Interviewer: The target is a SET domain-containing protein from Actinomycetes.

Target sequence: MSNSHGTQLTVERNYRTVTGLAVGSGLVAGAVIEEGAEIMTLSDCVPAEATKYTIQVERDKHVIGTDIRFLNHSCDPSTYVDAAAGNVVATRRLVPGDELTFFYPSTEWEMASPFTCACAAPGCVGKVTGAAFLAVDVLKGYRINAHIQELLAERDVEPRS

Starting minibinder: GRYKNEPFDFDEEAAELIKQMDNVLKKFAGSLSDPEKSKEYRINFFILLDMFFDYIIQLIASL

Structure prediction before any mutation:
Amino acid sequence: MSNSHGTQLTVERNYRTVTGLAVGSGLVAGAVIEEGAEIMTLSDCVPAEATKYTIQVERDKHVIGTDIRFLNHSCDPSTYVDAAAGNVVATRRLVPGDELTFFYPSTEWEMASPFTCACAAPGCVGKVTGAAFLAVDVLKGYRINAHIQELLAERDVEPRS
Amino acid sequence: GRYKNEPFDFDEEAAELIKQMDNVLKKFAGSLSDPEKSKEYRINFFILLDMFFDYIIQLIASL
């Protein structure tokens, strides 16, 4: 349930259609948002079991929230979900109508609902399954959360010399 | 995620959402002796209900 009392919205839900058929939802900027600015917080999120609607914020913790669940994936994201700070920040300047997206593997180790990304960006990872199946060289191009960095270190432990 | 060229299947999405709402409601009913868990499940249920209204809005817009 959205909290409309005392809250100024900088983001709006956007419902997309193709040829009169609804194809999904997203969040867009409702105002100019400068690079690095806080867009929203996770303060209204609650713990939940992992589903296609949740965001992983720690190794063993997922949350669900009202607006944040509308954040779509991009391999060239416009935002960063910072689980440790408990907020979402812009990775570049955004203007009204720009879609808010984050790189799902930056929070998700193994996703509940993997999918094939259609963004066609030059660096597109193709199949979005979480960070567990991505090479370190791919992930180095992205800002990622501490719980993902910890899991990567465990996966990629170097042999003893 | 962007599901380019993948049609939105309202029946499948609504069925999954209803399933998750049912799961959370059952956990809420089982948590009544634990105020913190009960509160978390109640909030979770209302988040899913808000999502359900979004699906209904999308359905109406597609008619």

Designer: All structures and outcomes here are computed predictions, not laboratory measurements.

Interviewer: The first trial swaps the binder's glutamate 13 to aspartate, glutamate 16 to arginine and phenylalanine 46 to arginine. Does affinity go up or down?

Designer: Down, as predicted, with no reliable binding pose. Glu13 had a salt bridge to the target's Lys52, Glu16 grazed that lysine, and Phe46 had no stable contact. Shortening one acid and reversing its neighbour's charge may suit Lys52 poorly.

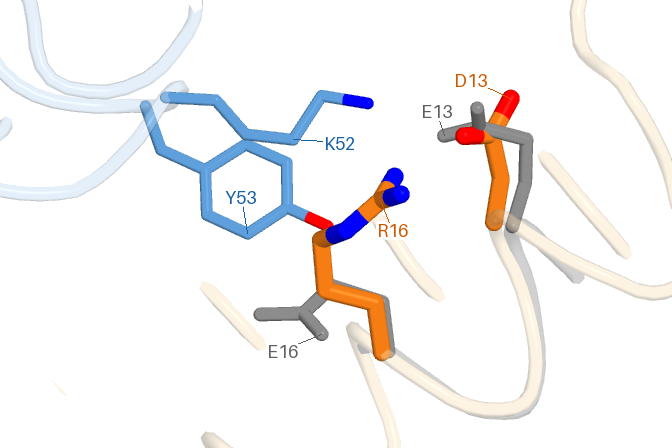
Glutamate 13 to aspartate and glutamate 16 to arginine, overlaid on the earlier pose, with old side chains gray, new ones orange and target Lys52 and Tyr53 blue. Here and below, any dashes link polar atoms that lie close in one sampled model; only those that persist from model to model count as bonds in the text.

Interviewer: How does asparagine 44 to glutamine, in the binder's second helix, change affinity?

Designer: The prediction is essentially unchanged. Asn44 rested against the target's Ile64, while the longer glutamine reaches Ala48 and hydrogen-bonds to Pro47's backbone. That seems an even trade, and the starting design stays.

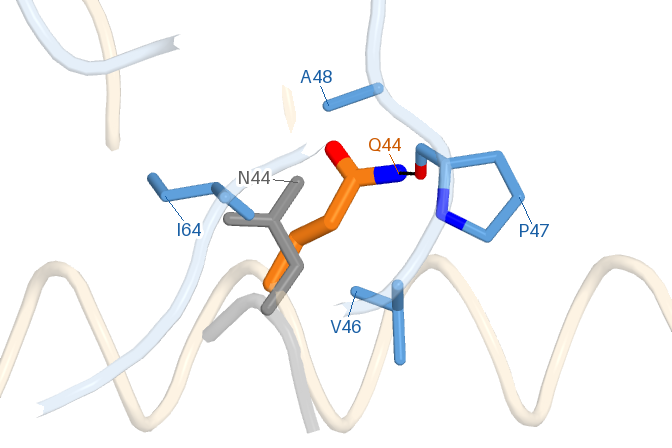
Asparagine 44 to glutamine near target Pro47, Ala48 and Ile64.

Interviewer: Would glutamate 13 to aspartate, glutamate 16 to arginine and aspartate 54 to asparagine help or hurt?

Designer: Hurt badly, in the model, leaving no trustworthy pose. Asp54, on the second helix, paired with the target's Arg13 and Arg69, and neutral asparagine cannot form those salt bridges. That may compound the changes near target Lys52.

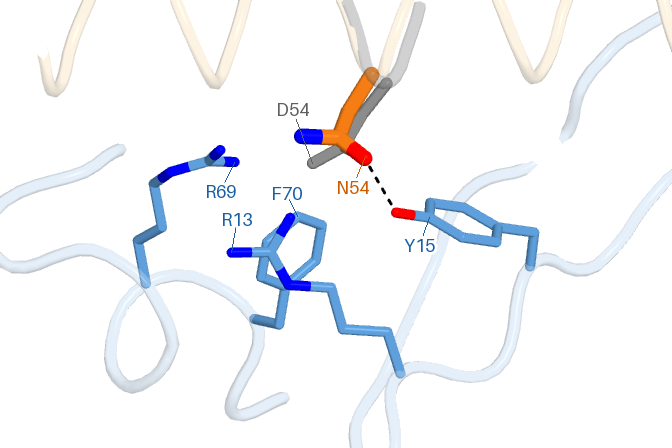
Aspartate 54 to asparagine near target Arg13 and Arg69.

Interviewer: What's your view of phenylalanine 8 to lysine, glutamate 13 to lysine and glutamate 16 to asparagine: up or down?

Designer: Far down, by prediction, and the pose is uncertain. The binder's Phe8, in its opening loop, lay against the target's Ala22 and Val23. Lysine brings charge to that nonpolar patch, while lysine at 13 could repel target Lys52.

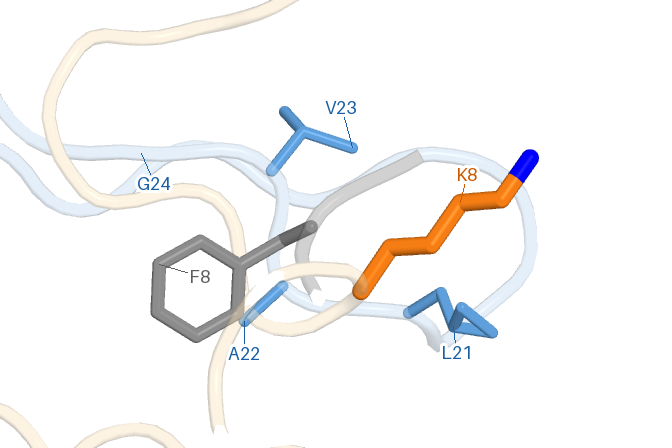
Phenylalanine 8 to lysine, overlaid on the earlier pose near target Ala22 and Val23.

Interviewer: What do arginine 2 to tyrosine, phenylalanine 8 to leucine and isoleucine 56 to valine do to affinity?

Designer: Probably little, the model says. Position 2 exchanges a salt bridge with the target's Glu99 for packing against its Tyr104. The smaller Leu8 only brushes the target, and position 56 has no lasting contact either way. Gains and losses may cancel, and the starting design stays.

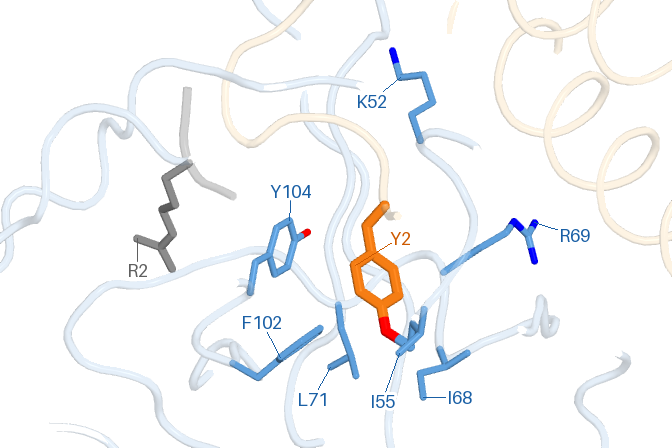
Arginine 2 to tyrosine near target Phe102 and Tyr104, with the old binder overlaid on the new pose.

Interviewer: Would lysine 4 to serine, alanine 14 to serine and methionine 51 to valine help or hurt?

Designer: They're predicted to help, and this becomes the running best. Val51 keeps methionine's contacts with the target's Tyr53 and Arg69, Ser4 now grazes the target, and Ser14 stays clear. The binder shifts, bringing its Arg2 against target Phe115. The gain may come from that repositioning, but no single swap can be credited.

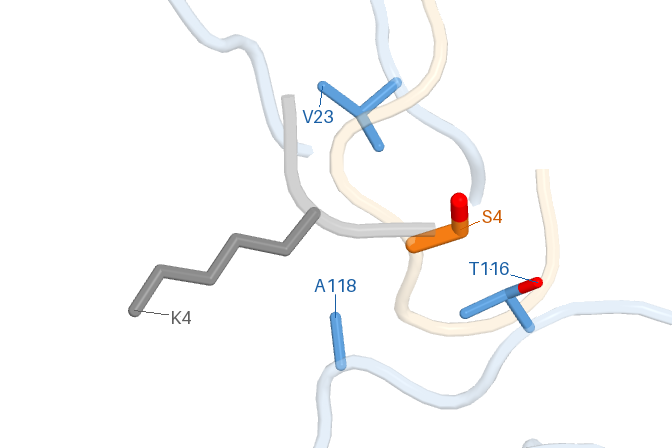
Lysine 4 to serine near target Val23, Thr116 and Ala118.

Interviewer: Does aspartate 54 to leucine push affinity up or down?

Designer: Down, in the prediction, so we keep aspartate. In the shifted pose it hydrogen-bonds to the target's Tyr15 and Ser25. Leucine preserves the packing against target Tyr15 and Phe70 but loses those bonds, suggesting that nonpolar contact alone is insufficient here.

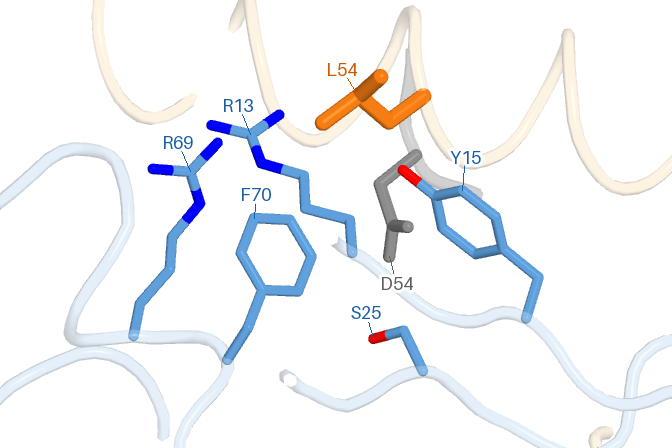
Aspartate 54 to leucine near target Tyr15, Ser25 and Phe70.

Interviewer: How does alanine 61 to lysine change affinity?

Designer: It's expected to raise it, giving a new running best. Near the second helix's end, alanine hardly reached the target's Thr17. Lysine lies against target Tyr15, plausibly using its long hydrocarbon stem to cover the ring. The binder's Ser62 also gains a hydrogen bond to target Ala22's backbone, and its Glu16 settles against target Lys52.

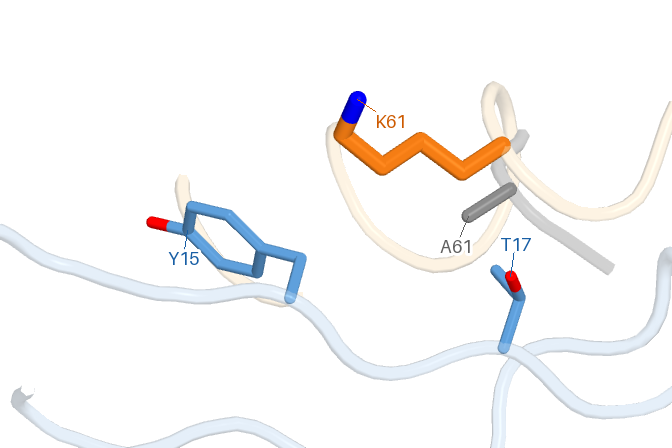
Alanine 61 to lysine near target Tyr15 and Thr17.

Interviewer: Would glutamate 16 to aspartate, isoleucine 47 to lysine and valine 51 to alanine help or hurt?

Designer: Hurt greatly, by prediction, and no dependable pose emerges. The binder's Ile47 sat against the target's Ile64, Gly65 and Thr66, where burying a charge could be costly. Alanine offers target Tyr53 and Arg69 less surface, and aspartate shortens the reach to target Lys52. Their effects can't be separated.

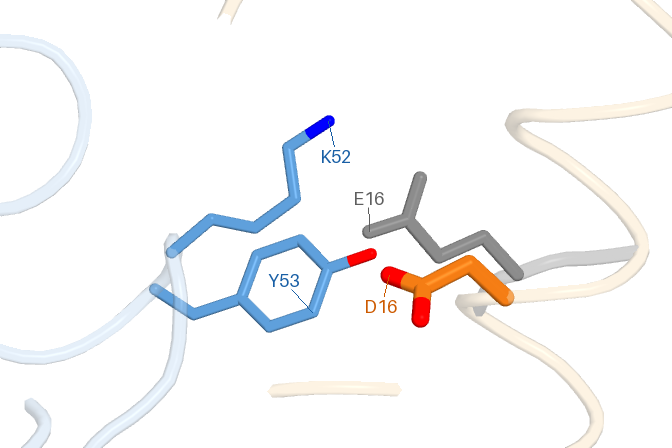
Glutamate 16 to aspartate, overlaid on the earlier pose near target Lys52 and Tyr53.

Interviewer: And lysine 27 to tyrosine, valine 51 to alanine and aspartate 54 to alanine: up or down?

Designer: Sharply down, computationally, with the placement unresolved. The binder's Lys27, on the first helix, formed a salt bridge with the target's Glu49, and its Asp54 formed one with target Arg69. Removing both charges while trimming position 51 probably takes away too much support.

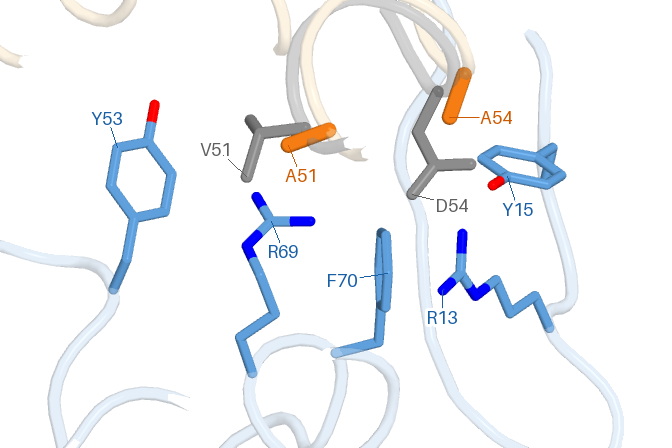
Aspartate 54 to alanine and valine 51 to alanine near target Tyr15, Tyr53 and Arg69.

Interviewer: How does phenylalanine 8 to isoleucine affect affinity?

Designer: Predicted affinity hardly moves, so phenylalanine stays. Isoleucine keeps the backbone hydrogen bond to the target's Ala22 and adds packing against its Val23 and Gly24, while the binder's Glu16 loses its salt bridge. An aromatic ring seems unnecessary here.

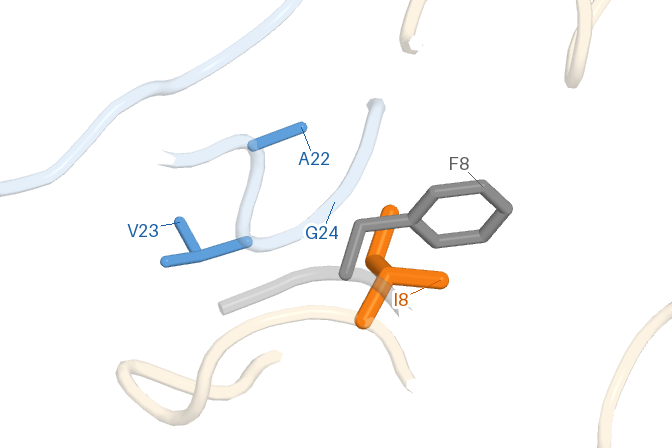
Phenylalanine 8 to isoleucine near target Ala22, Val23 and Gly24.

Interviewer: Would leucine 17 to arginine, isoleucine 43 to alanine and asparagine 44 to arginine help or hurt?

Designer: Hurt severely, the model suggests, and it finds no convincing pose. These residues touched the target's Tyr53, Val46 and Ile64, respectively. Crowding those largely nonpolar surfaces with arginines while shrinking Ile43 probably spoils the fit.

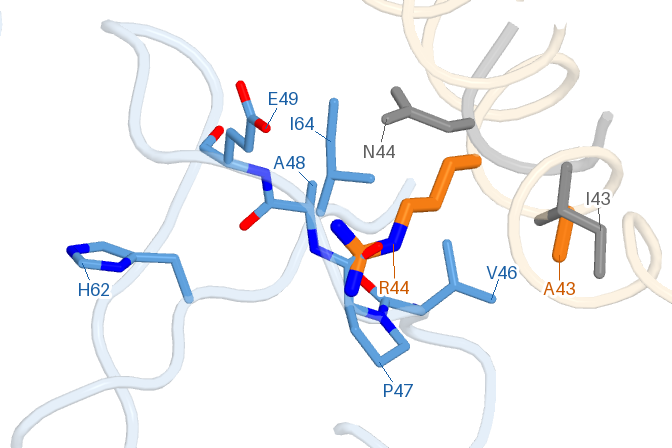
Asparagine 44 to arginine and isoleucine 43 to alanine, overlaid on the earlier pose near target Val46 and Ile64.

Interviewer: Do glutamine 58 to isoleucine and serine 62 to asparagine send affinity up or down?

Designer: Up, by prediction, and both join the running best. Ile58 retains contact with the target's Tyr15 and Gly24 and adds Ala22. Asn62 keeps the hydrogen bond to that alanine's backbone and packs against it and target Leu21. The binder's loop also rearranges: Phe8 leaves target Ala22, while Tyr3 forms a backbone bond with target Ala118. Fuller coverage of the target's strands may explain the gain.

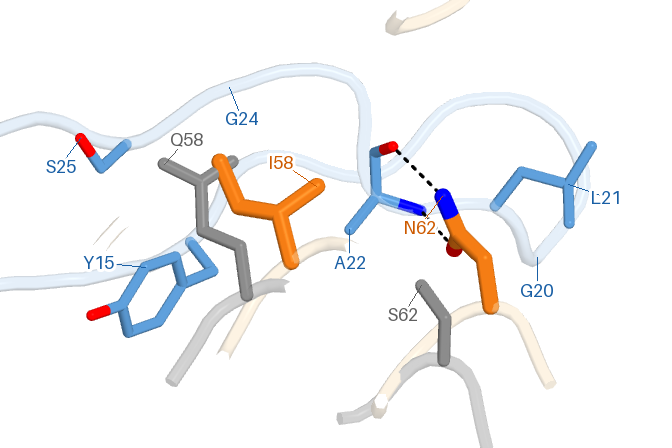
Glutamine 58 to isoleucine and serine 62 to asparagine near target Tyr15, Leu21 and Ala22.

Interviewer: How do glutamate 16 to aspartate, asparagine 44 to glutamate and valine 51 to glutamine change affinity?

Designer: They raise it in the model, and all three are kept. Gln51 still lies against the target's Tyr53 and now hydrogen-bonds to its Arg69. Glu44 remains on target Ile64, Asp16 gives up the salt bridge to target Lys52, and the binder's Tyr55 gains a hydrogen bond to target Tyr53. The new bonds may outweigh the losses, though no swap is isolated.

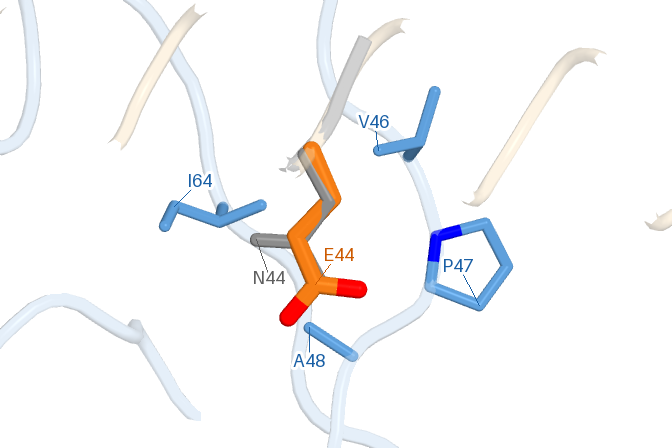
Asparagine 44 to glutamate near target Val46 and Ile64.

Interviewer: Would serine 4 to tryptophan, asparagine 5 to glutamate and tyrosine 55 to methionine help or hurt?

Designer: Hurt, by prediction, so none is kept. Trp4 adds packing, but Glu5 loses asparagine's hydrogen bond to the target's Arg16, and Met55 cannot reproduce tyrosine's bond to target Tyr53. The binder's first two residues lose backbone hydrogen bonds too. Extra bulk apparently doesn't compensate.

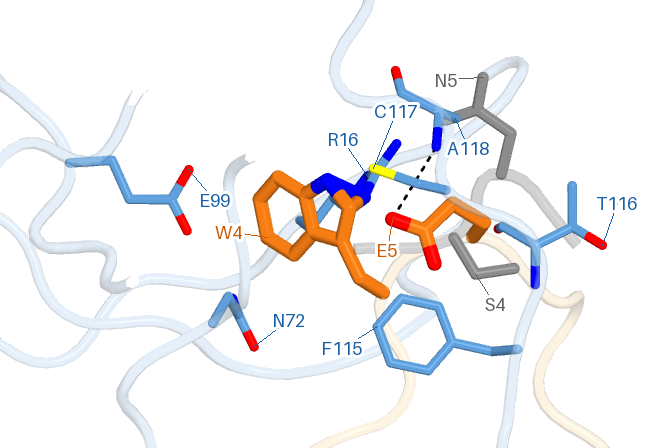
Serine 4 to tryptophan and asparagine 5 to glutamate near target Arg16, Asn72 and Ala118.

Interviewer: Does tyrosine 3 to aspartate push affinity up or down?

Designer: Neither, the prediction suggests, so tyrosine stays. Aspartate touches fewer residues, but keeps the backbone bond to the target's Ala118 and adds hydrogen bonds with its Arg16 and Cys119, perhaps offsetting the lost ring.

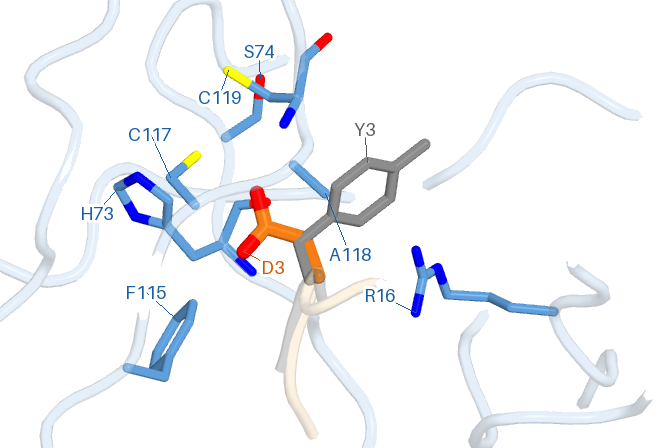
Tyrosine 3 to aspartate near target Arg16, Ala118 and Cys119.

Interviewer: Which design comes out best overall?

Designer: The one completed by the Asp16, Glu44 and Gln51 swaps. It is predicted to bind far better than the start, with a confidently modelled interface.

Final sequence: GRYSNEPFDFDEESADLIKQMDNVLKKFAGSLSDPEKSKEYRIEFFILLDQFFDYIIILIKNL

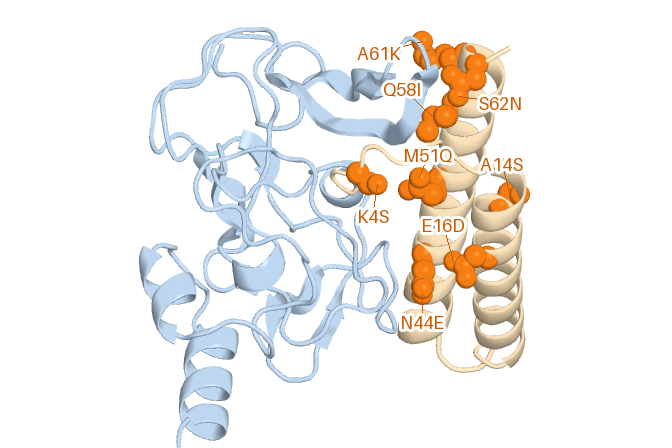
The final complex, with the target pale blue, the binder pale orange and side chains that differ from the start as orange spheres.

Interviewer: What does this target want from a binder?

Designer: The predictions favor a second helix combining polar bonds with close packing. Binder Asp50 and Asp54 meet the arginine-bearing patch around target Arg13, while Gln51 and Tyr55 hydrogen-bond to target Arg69 and Tyr53. Nonpolar side chains at binder positions 17, 43, 47 and 48 cover target Val46, Tyr53 and Ile64. Binder Ile58, Lys61 and Asn62 cover target Tyr15 and Ala22, and binder Glu13 and Lys27 complement target Lys52 and Glu49.

The opening loop contributes backbone bonds and tolerates some variety at positions 2, 3 and 8. The clearest swap to avoid is replacing Asp54 with a nonpolar residue. With less certainty, since those swaps came in groups, the predictions also disfavor positive charges on the nonpolar patches or facing target Lys52, and alanine at binder positions 43 or 51.